Minibinder design against a DUF6876 domain-containing protein

This site on a DUF6876 domain-containing protein from Rhodospirillales posed a problem of mixed chemistry. Tryptophans and aliphatic side chains lay among charged and polar groups, and covering the greasy patches risked cutting their polar neighbours off from water. All structures and binding outcomes here were computed predictions, not experimental measurements.

Target sequence: MPDTQRASADELRATIEQALAQHSGSLERFRHWAKRIIYTPGVADMAEICCAYWLIDLVASHQVNPSVRAEEFQVWTLTVAADRTALAVGDDGNGHGVARQVIEFTDFPLNEIKLYLDQGTLMLPGEY

Starting 64-residue minibinder: SLEELIEEIKKIAEEKGYLVDVYLSDDGERALIEVYNDDDYELVILIFKQGGKYYSFFYYVRKR

The binder presented a four-stranded sheet to the target's helices and loops. Its Y23, S25, R30 and L32 gathered around target W33, its L46 and F48 met the helix carrying target W54, D57 and L58, and its fourth strand reached target Q101 and I103. Each mutant was made from, and compared with, the best design so far, called the parent.

1. The mutant containing S to I at position 25 and Y to L at position 55 was predicted to bind more loosely. In the parent, loop residue S25 had rested on target W33, while Y55 on strand 4 only grazed target F105. The mutant could not be placed reliably, so its contacts offered no explanation, and it was dropped.

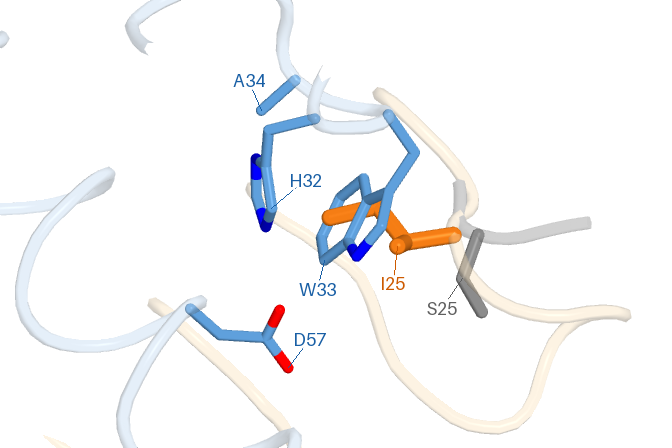
S to I at position 25, overlaid on the parent's pose near target W33 and A34, with the old side chain gray, the new one orange and target residues blue. In every panel, a dashed line is a polar contact in that particular model; only those that persist from model to model count as bonds in the text.

2. When F to L at position 57 and R to N at position 62 went in, predicted affinity rose sharply. Leucine kept the contacts that phenylalanine had made from strand 4 with target L58, Q101 and I103, while loop position 62 had no steady contact before or after. The backbone of binder F58 gained a hydrogen bond to target Q101, although binder Y59 lost one to the backbone of target H62. Perhaps the smaller side chain let the strand settle closer, but the mutations were not tested separately. Both were carried forward.

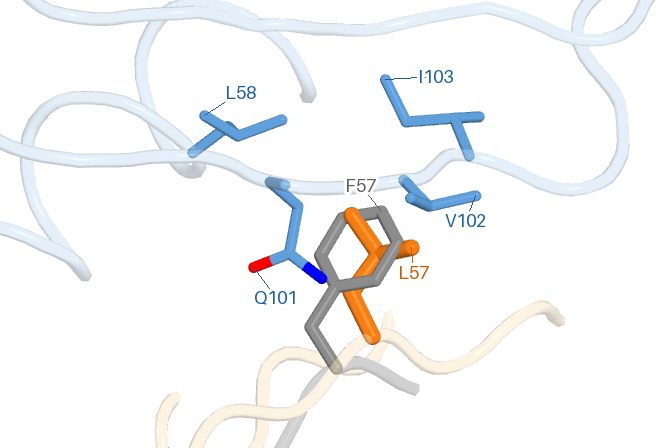
F to L at position 57, beside target L58, Q101 and I103.

3. With S to I at position 25 and Q to T at position 50 included, the binder was expected to fall far short of the parent, and it had no dependable pose. Binder S25 had touched target W33, and Q50 on strand 3 had hydrogen-bonded to target T106 and the backbone of target F105 and D107. Threonine may have been too short to reach that loop, though I25 had also featured in the first mutant.

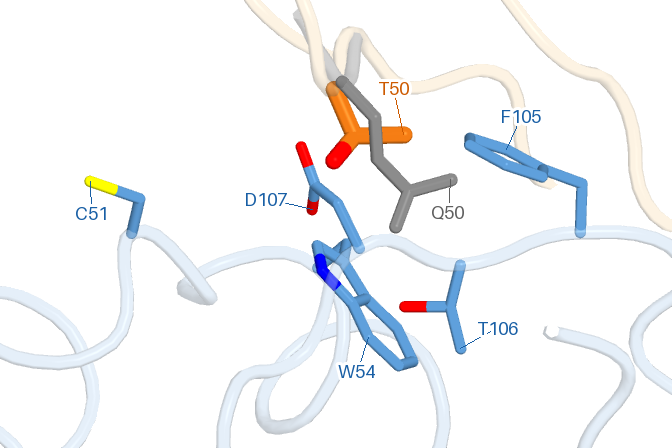
Q to T at position 50, overlaid on the parent's pose near target W54, F105, T106 and D107.

4. The combination of L to V at position 32, E to W at position 34 and L to K at position 46 was computed to be strongly affinity-lowering. No trustworthy pose emerged. The mutations shortened a side chain touching target W33 and S61, removed the acid paired with target R36, and put a charge where leucine had met target D57 and L58. Any of these could have contributed.

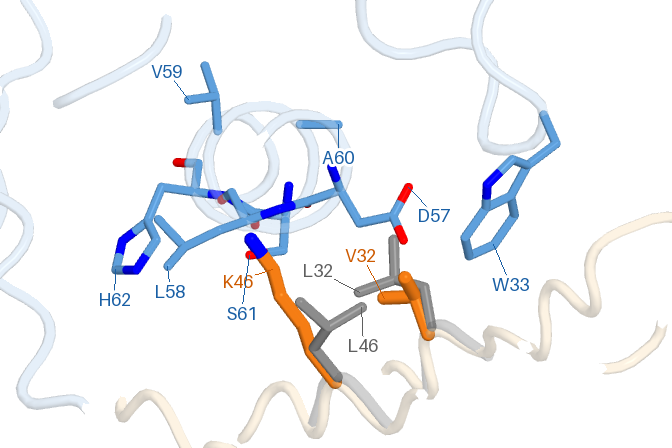
L to K at position 46 and L to V at position 32, overlaid on the parent's pose near target W33, D57, L58 and S61.

5. The changes were L to N at position 24 and S to A at position 25, and the modelled hold was looser. Position 24 on strand 1 still only brushed target W33, and alanine leaned on that ring as serine had. The contacts did not explain the loss, and the parent stood.

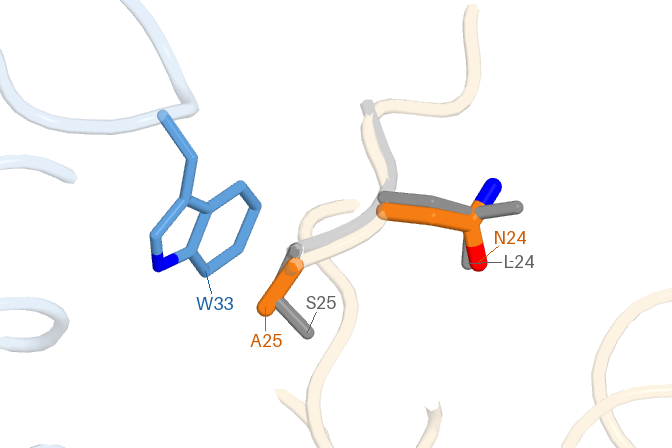
S to A at position 25 and L to N at position 24, beside target W33.

6. The sequence containing L to V at position 46 was predicted to bind far more loosely, with no convincing placement on the target. Leucine had reached from strand 3 to target D57 and L58. Valine generally suits a strand but is shorter, so the likely problem was reach across the interface.

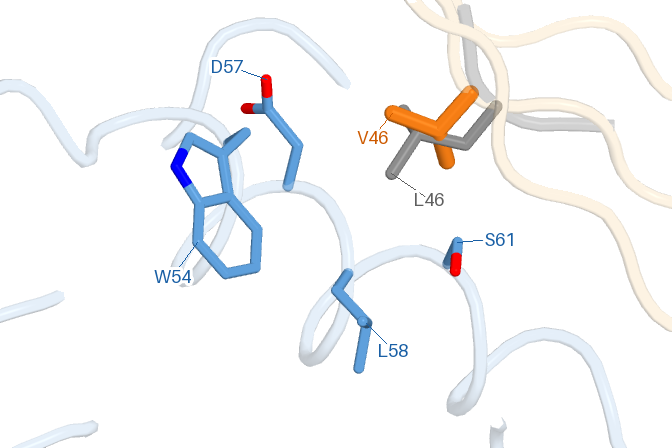
L to V at position 46, with target W54, D57, L58 and S61.

7. On introducing L to F at position 46, F to Y at position 48 and L to F at position 57, computed affinity fell. Binder F46 touched target W33, W54 and D57 but left target L58, and binder Y48 added a hydrogen bond to the backbone of target F105. Meanwhile, position 57 lost target I103, and binder F58 lost its backbone bond to target Q101. The larger side chains may have made their new contacts at the cost of the sheet's fit.

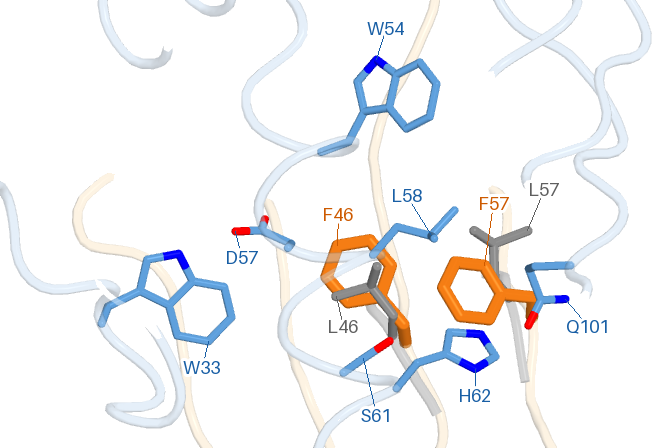
L to F at positions 57 and 46, among target W33, W54, D57, L58 and Q101.

8. With L to F at position 32 in place, the binder was expected to underperform the parent by a wide margin. The ring on strand 2 kept target W33 and S61 and added target A34, but binder R30 came away from target W33, and binder L57 from target L58. The extra bulk probably wedged neighbouring parts of the interface apart.

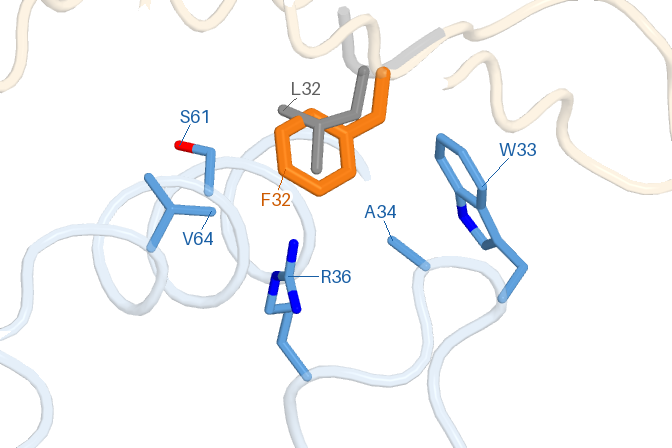
L to F at position 32, beside target W33, A34 and S61.

9. The mutant with E to Y at position 34, L to F at position 46 and L to R at position 57 was predicted to have much lower affinity. Its pose was uncertain. It gave up the glutamate that paired with target R36, enlarged the side chain facing target D57, and introduced a charge where leucine had met target L58 and I103. Their effects could not be separated.

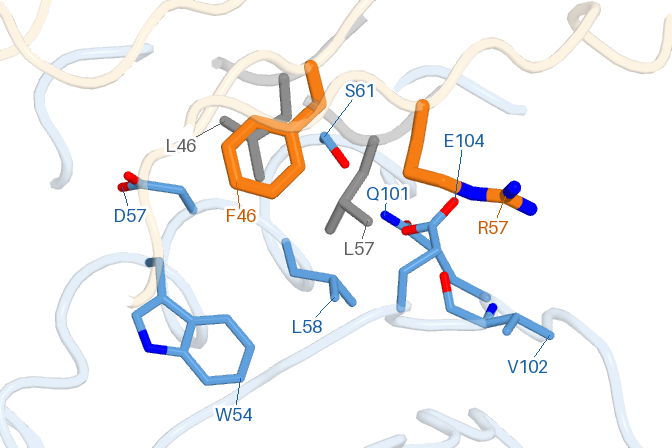
L to R at position 57 and L to F at position 46, with target W54, D57, L58 and Q101.

10. The change was R to V at position 30, and the modelled hold was tighter. From its loop, arginine had lain against target W33 and Y53 and formed a salt bridge with target D57. Valine kept only target W33, and binder Y23 lost target A34. These losses did not explain the gain, though the salt bridge may not have repaid the cost of desolvating its charges in this setting. This mutant became the parent.

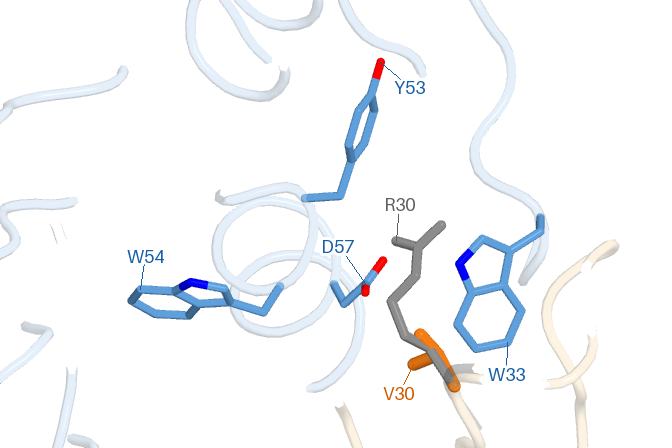
R to V at position 30, near target W33, Y53 and D57.

11. The sequence carrying L to V at position 32, L to Y at position 46 and Y to R at position 55 was predicted to bind much more weakly. The leucines had covered target W33, D57, L58 and S61, and binder Y55 had by now been resting on target F105. Without a reliable pose, disruption of that packing remained a guess.

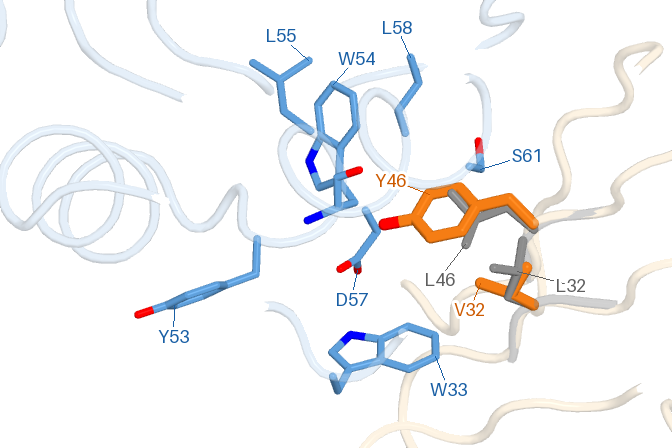
L to Y at position 46 and L to V at position 32, overlaid on the parent's pose near target W33, W54, D57 and L58.

12. When L to H at position 46 went in, predicted affinity fell. Histidine hydrogen-bonded to target D57 and touched target W54, but gave up target L58. Binder L32 left target S61, and binder Q50 traded its hydrogen bonds with target W54 and the F105 backbone for one with the backbone of target C51. In this parent, the new polar contact apparently did not cover the cost of the rearrangement.

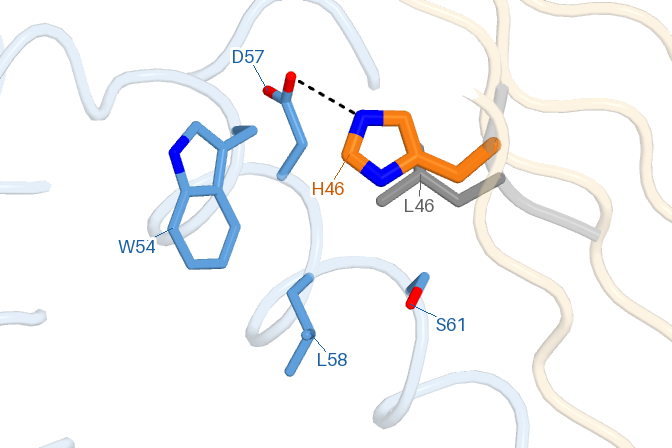
L to H at position 46, beside target W54, D57 and L58.

13. With L to I at position 24, V to R at position 30 and L to H at position 46 included, the binder was expected to outbind the parent. Here histidine bonded to target D57 while touching both target W54 and L58, and the restored arginine paired with the same aspartate. Binder I24 only grazed target W33, and binder Y59 switched its hydrogen bond from the backbone of target S61 to target N65. Since R30 and H46 had each fared worse separately, they may have cooperated around the carboxylate, although an indirect effect of I24 could not be excluded. All three were carried forward.

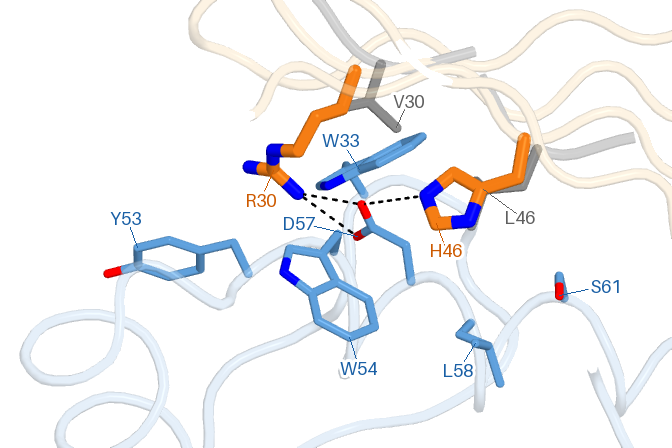
L to H at position 46 and V to R at position 30, with target W33, Y53, W54, D57 and L58.

14. The pairing of L to I at position 32 and Y to L at position 59 was computed to be affinity-lowering. Isoleucine kept target W33 but exchanged target S61 for D57. On strand 4, leucine retained target H62 while losing target S61 and the hydrogen bond to target N65. Both withdrew from the same serine, so poorer coverage of that helix was a plausible cause.

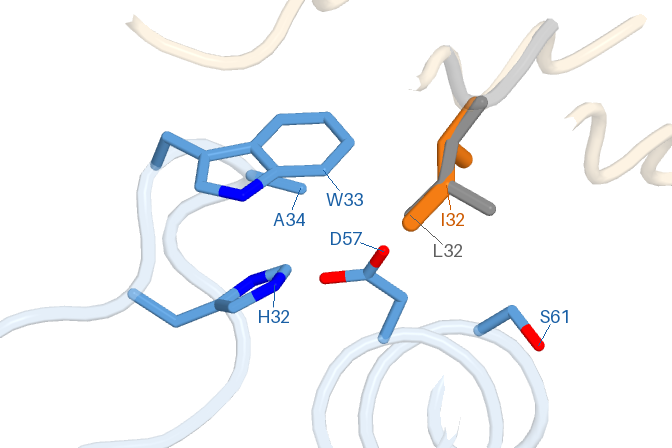
L to I at position 32, near target W33, D57 and S61.

15. The change was E to I at position 34, and the predicted grip was looser. Isoleucine on strand 2 still touched target V64 but could not form the salt bridge to target R36, which also lost its hydrogen bond with binder Y41. Nonpolar contact alone seemed a poor substitute for pairing with that arginine.

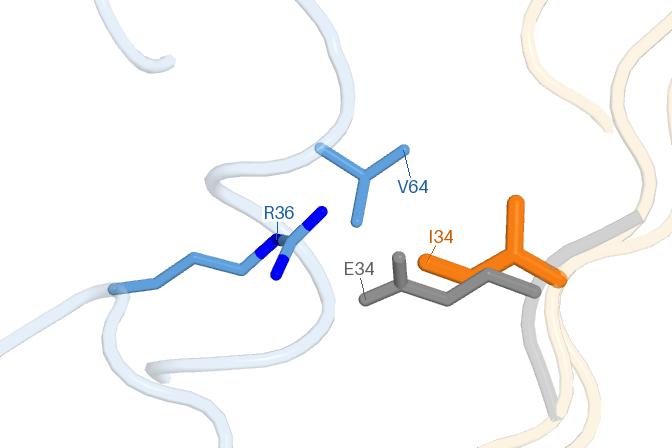
E to I at position 34, beside target R36 and V64.

16. The mutant containing G to N at position 51 and L to F at position 57 was modelled as binding far more loosely. Loop position 51 still hardly met target D107, while position 57 kept target I103 but swapped target Q101 for W54. Binder H46 lost target L58, and binder Q50 lost its bonds to target T106 and the F105 backbone, gaining one to the backbone of target C51. Either the ring's bulk or the loss of glycine's flexibility could have shifted strand 3.

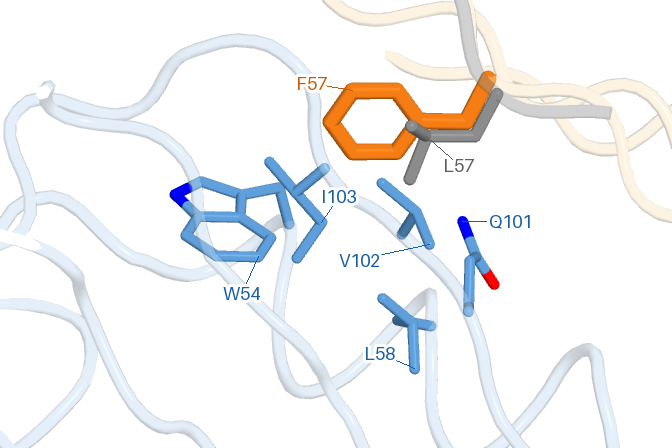
L to F at position 57, among target W54, L58, Q101 and I103.

17. When Y to F at position 59 was introduced, computed affinity dropped. The ring still lay against target S61 and H62, but the hydrogen bond to target N65 was gone. Since only a hydroxyl had been removed, this was fairly direct evidence that the bond contributed.

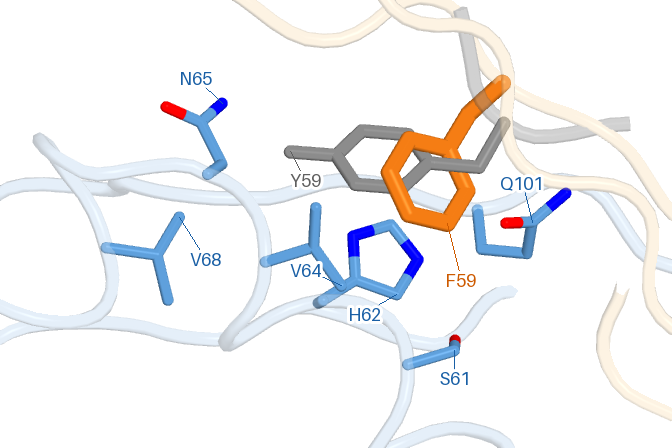
Y to F at position 59, beside target S61, H62 and N65.

18. With Y to P at position 55 present, the binder was expected to trail far behind the parent. Contact with target F105 disappeared, binder V44 left target V64, binder H46 left target L58, and binder F58 lost its backbone bond to target Q101. Proline lacks an amide hydrogen and fits poorly in a sheet, so distortion of strand 4 could explain such widespread losses.

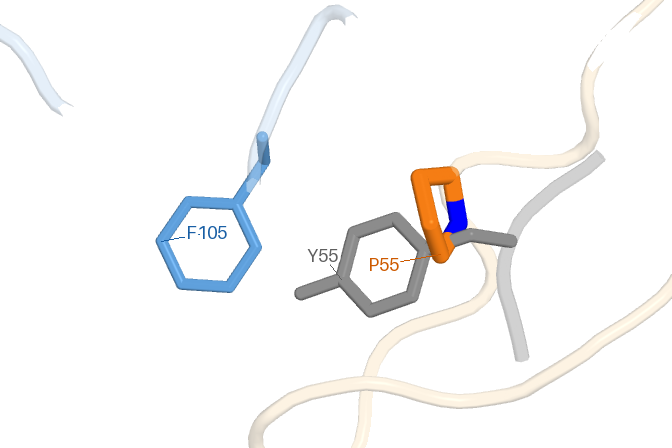
Y to P at position 55, with target F105.

19. The set of I to L at position 24, H to L at position 46 and L to F at position 57 was predicted to be strongly affinity-lowering. Position 24 remained marginal. Binder L46 touched target W33, D57 and L58 but could not hydrogen-bond to the aspartate. Binder F57 added target L58, while binder Q50 lost target T106 and the F105 backbone, bonding instead to target D107 and the C51 backbone. This mutant was the starting sequence with only N62 changed, which suggested that N62 alone could not account for the accumulated gain.

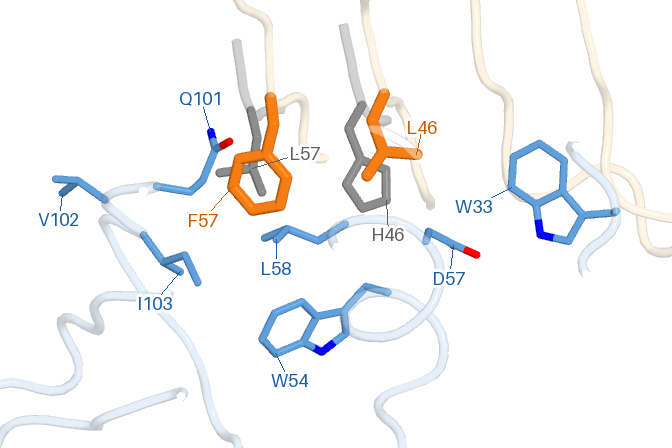
H to L at position 46 and L to F at position 57, with target W33, D57, L58, Q101 and I103.

The best design was mutant 13, which had a confidently modelled interface and was predicted to bind far better than the start. It carried L to I at position 24, L to H at position 46, F to L at position 57 and R to N at position 62.

Final sequence: SLEELIEEIKKIAEEKGYLVDVYISDDGERALIEVYNDDDYELVIHIFKQGGKYYSLFYYVNKR

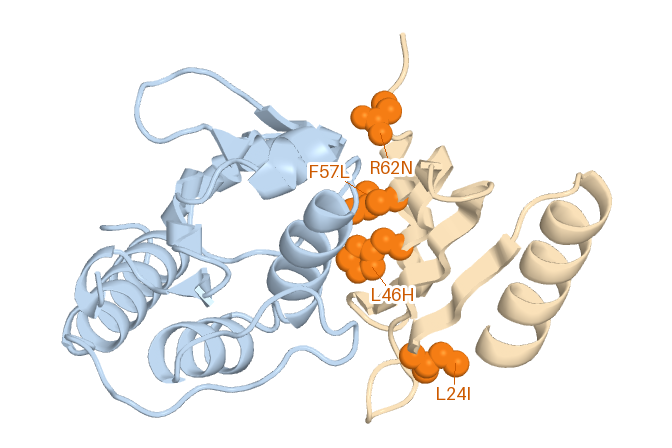
The whole final complex, with the target pale blue, the binder pale orange and side chains that differ from the start as orange spheres.

Overall, the predictions favored a closely fitted sheet that gave the target's polar groups partners. At the centre, that meant leucine at binder position 32 against target W33 and S61, and leucine at binder position 57 against target Q101 and I103, next to the backbone bond from binder F58. Binder H46 and R30 were favored together around target D57, in the company of I24. With L24 and V30 in the binder, leucine was preferred at position 46.

Around this centre, the predictions favored binder E34 for target R36, the hydroxyl of binder Y59 for target N65 and, less directly, the long amide of binder Q50 for the target loop from F105 to D107. The binder's aromatic Y23, F48 and Y55 covered target W33, W54 and F105, respectively. The clearest things to avoid were phenylalanine at binder position 32, a short side chain at 46, proline at 55, and loss of the polar groups at 34 and 59. Replacing binder S25 or putting phenylalanine or arginine at 57 also looked unfavorable, though these were tested only alongside other mutations.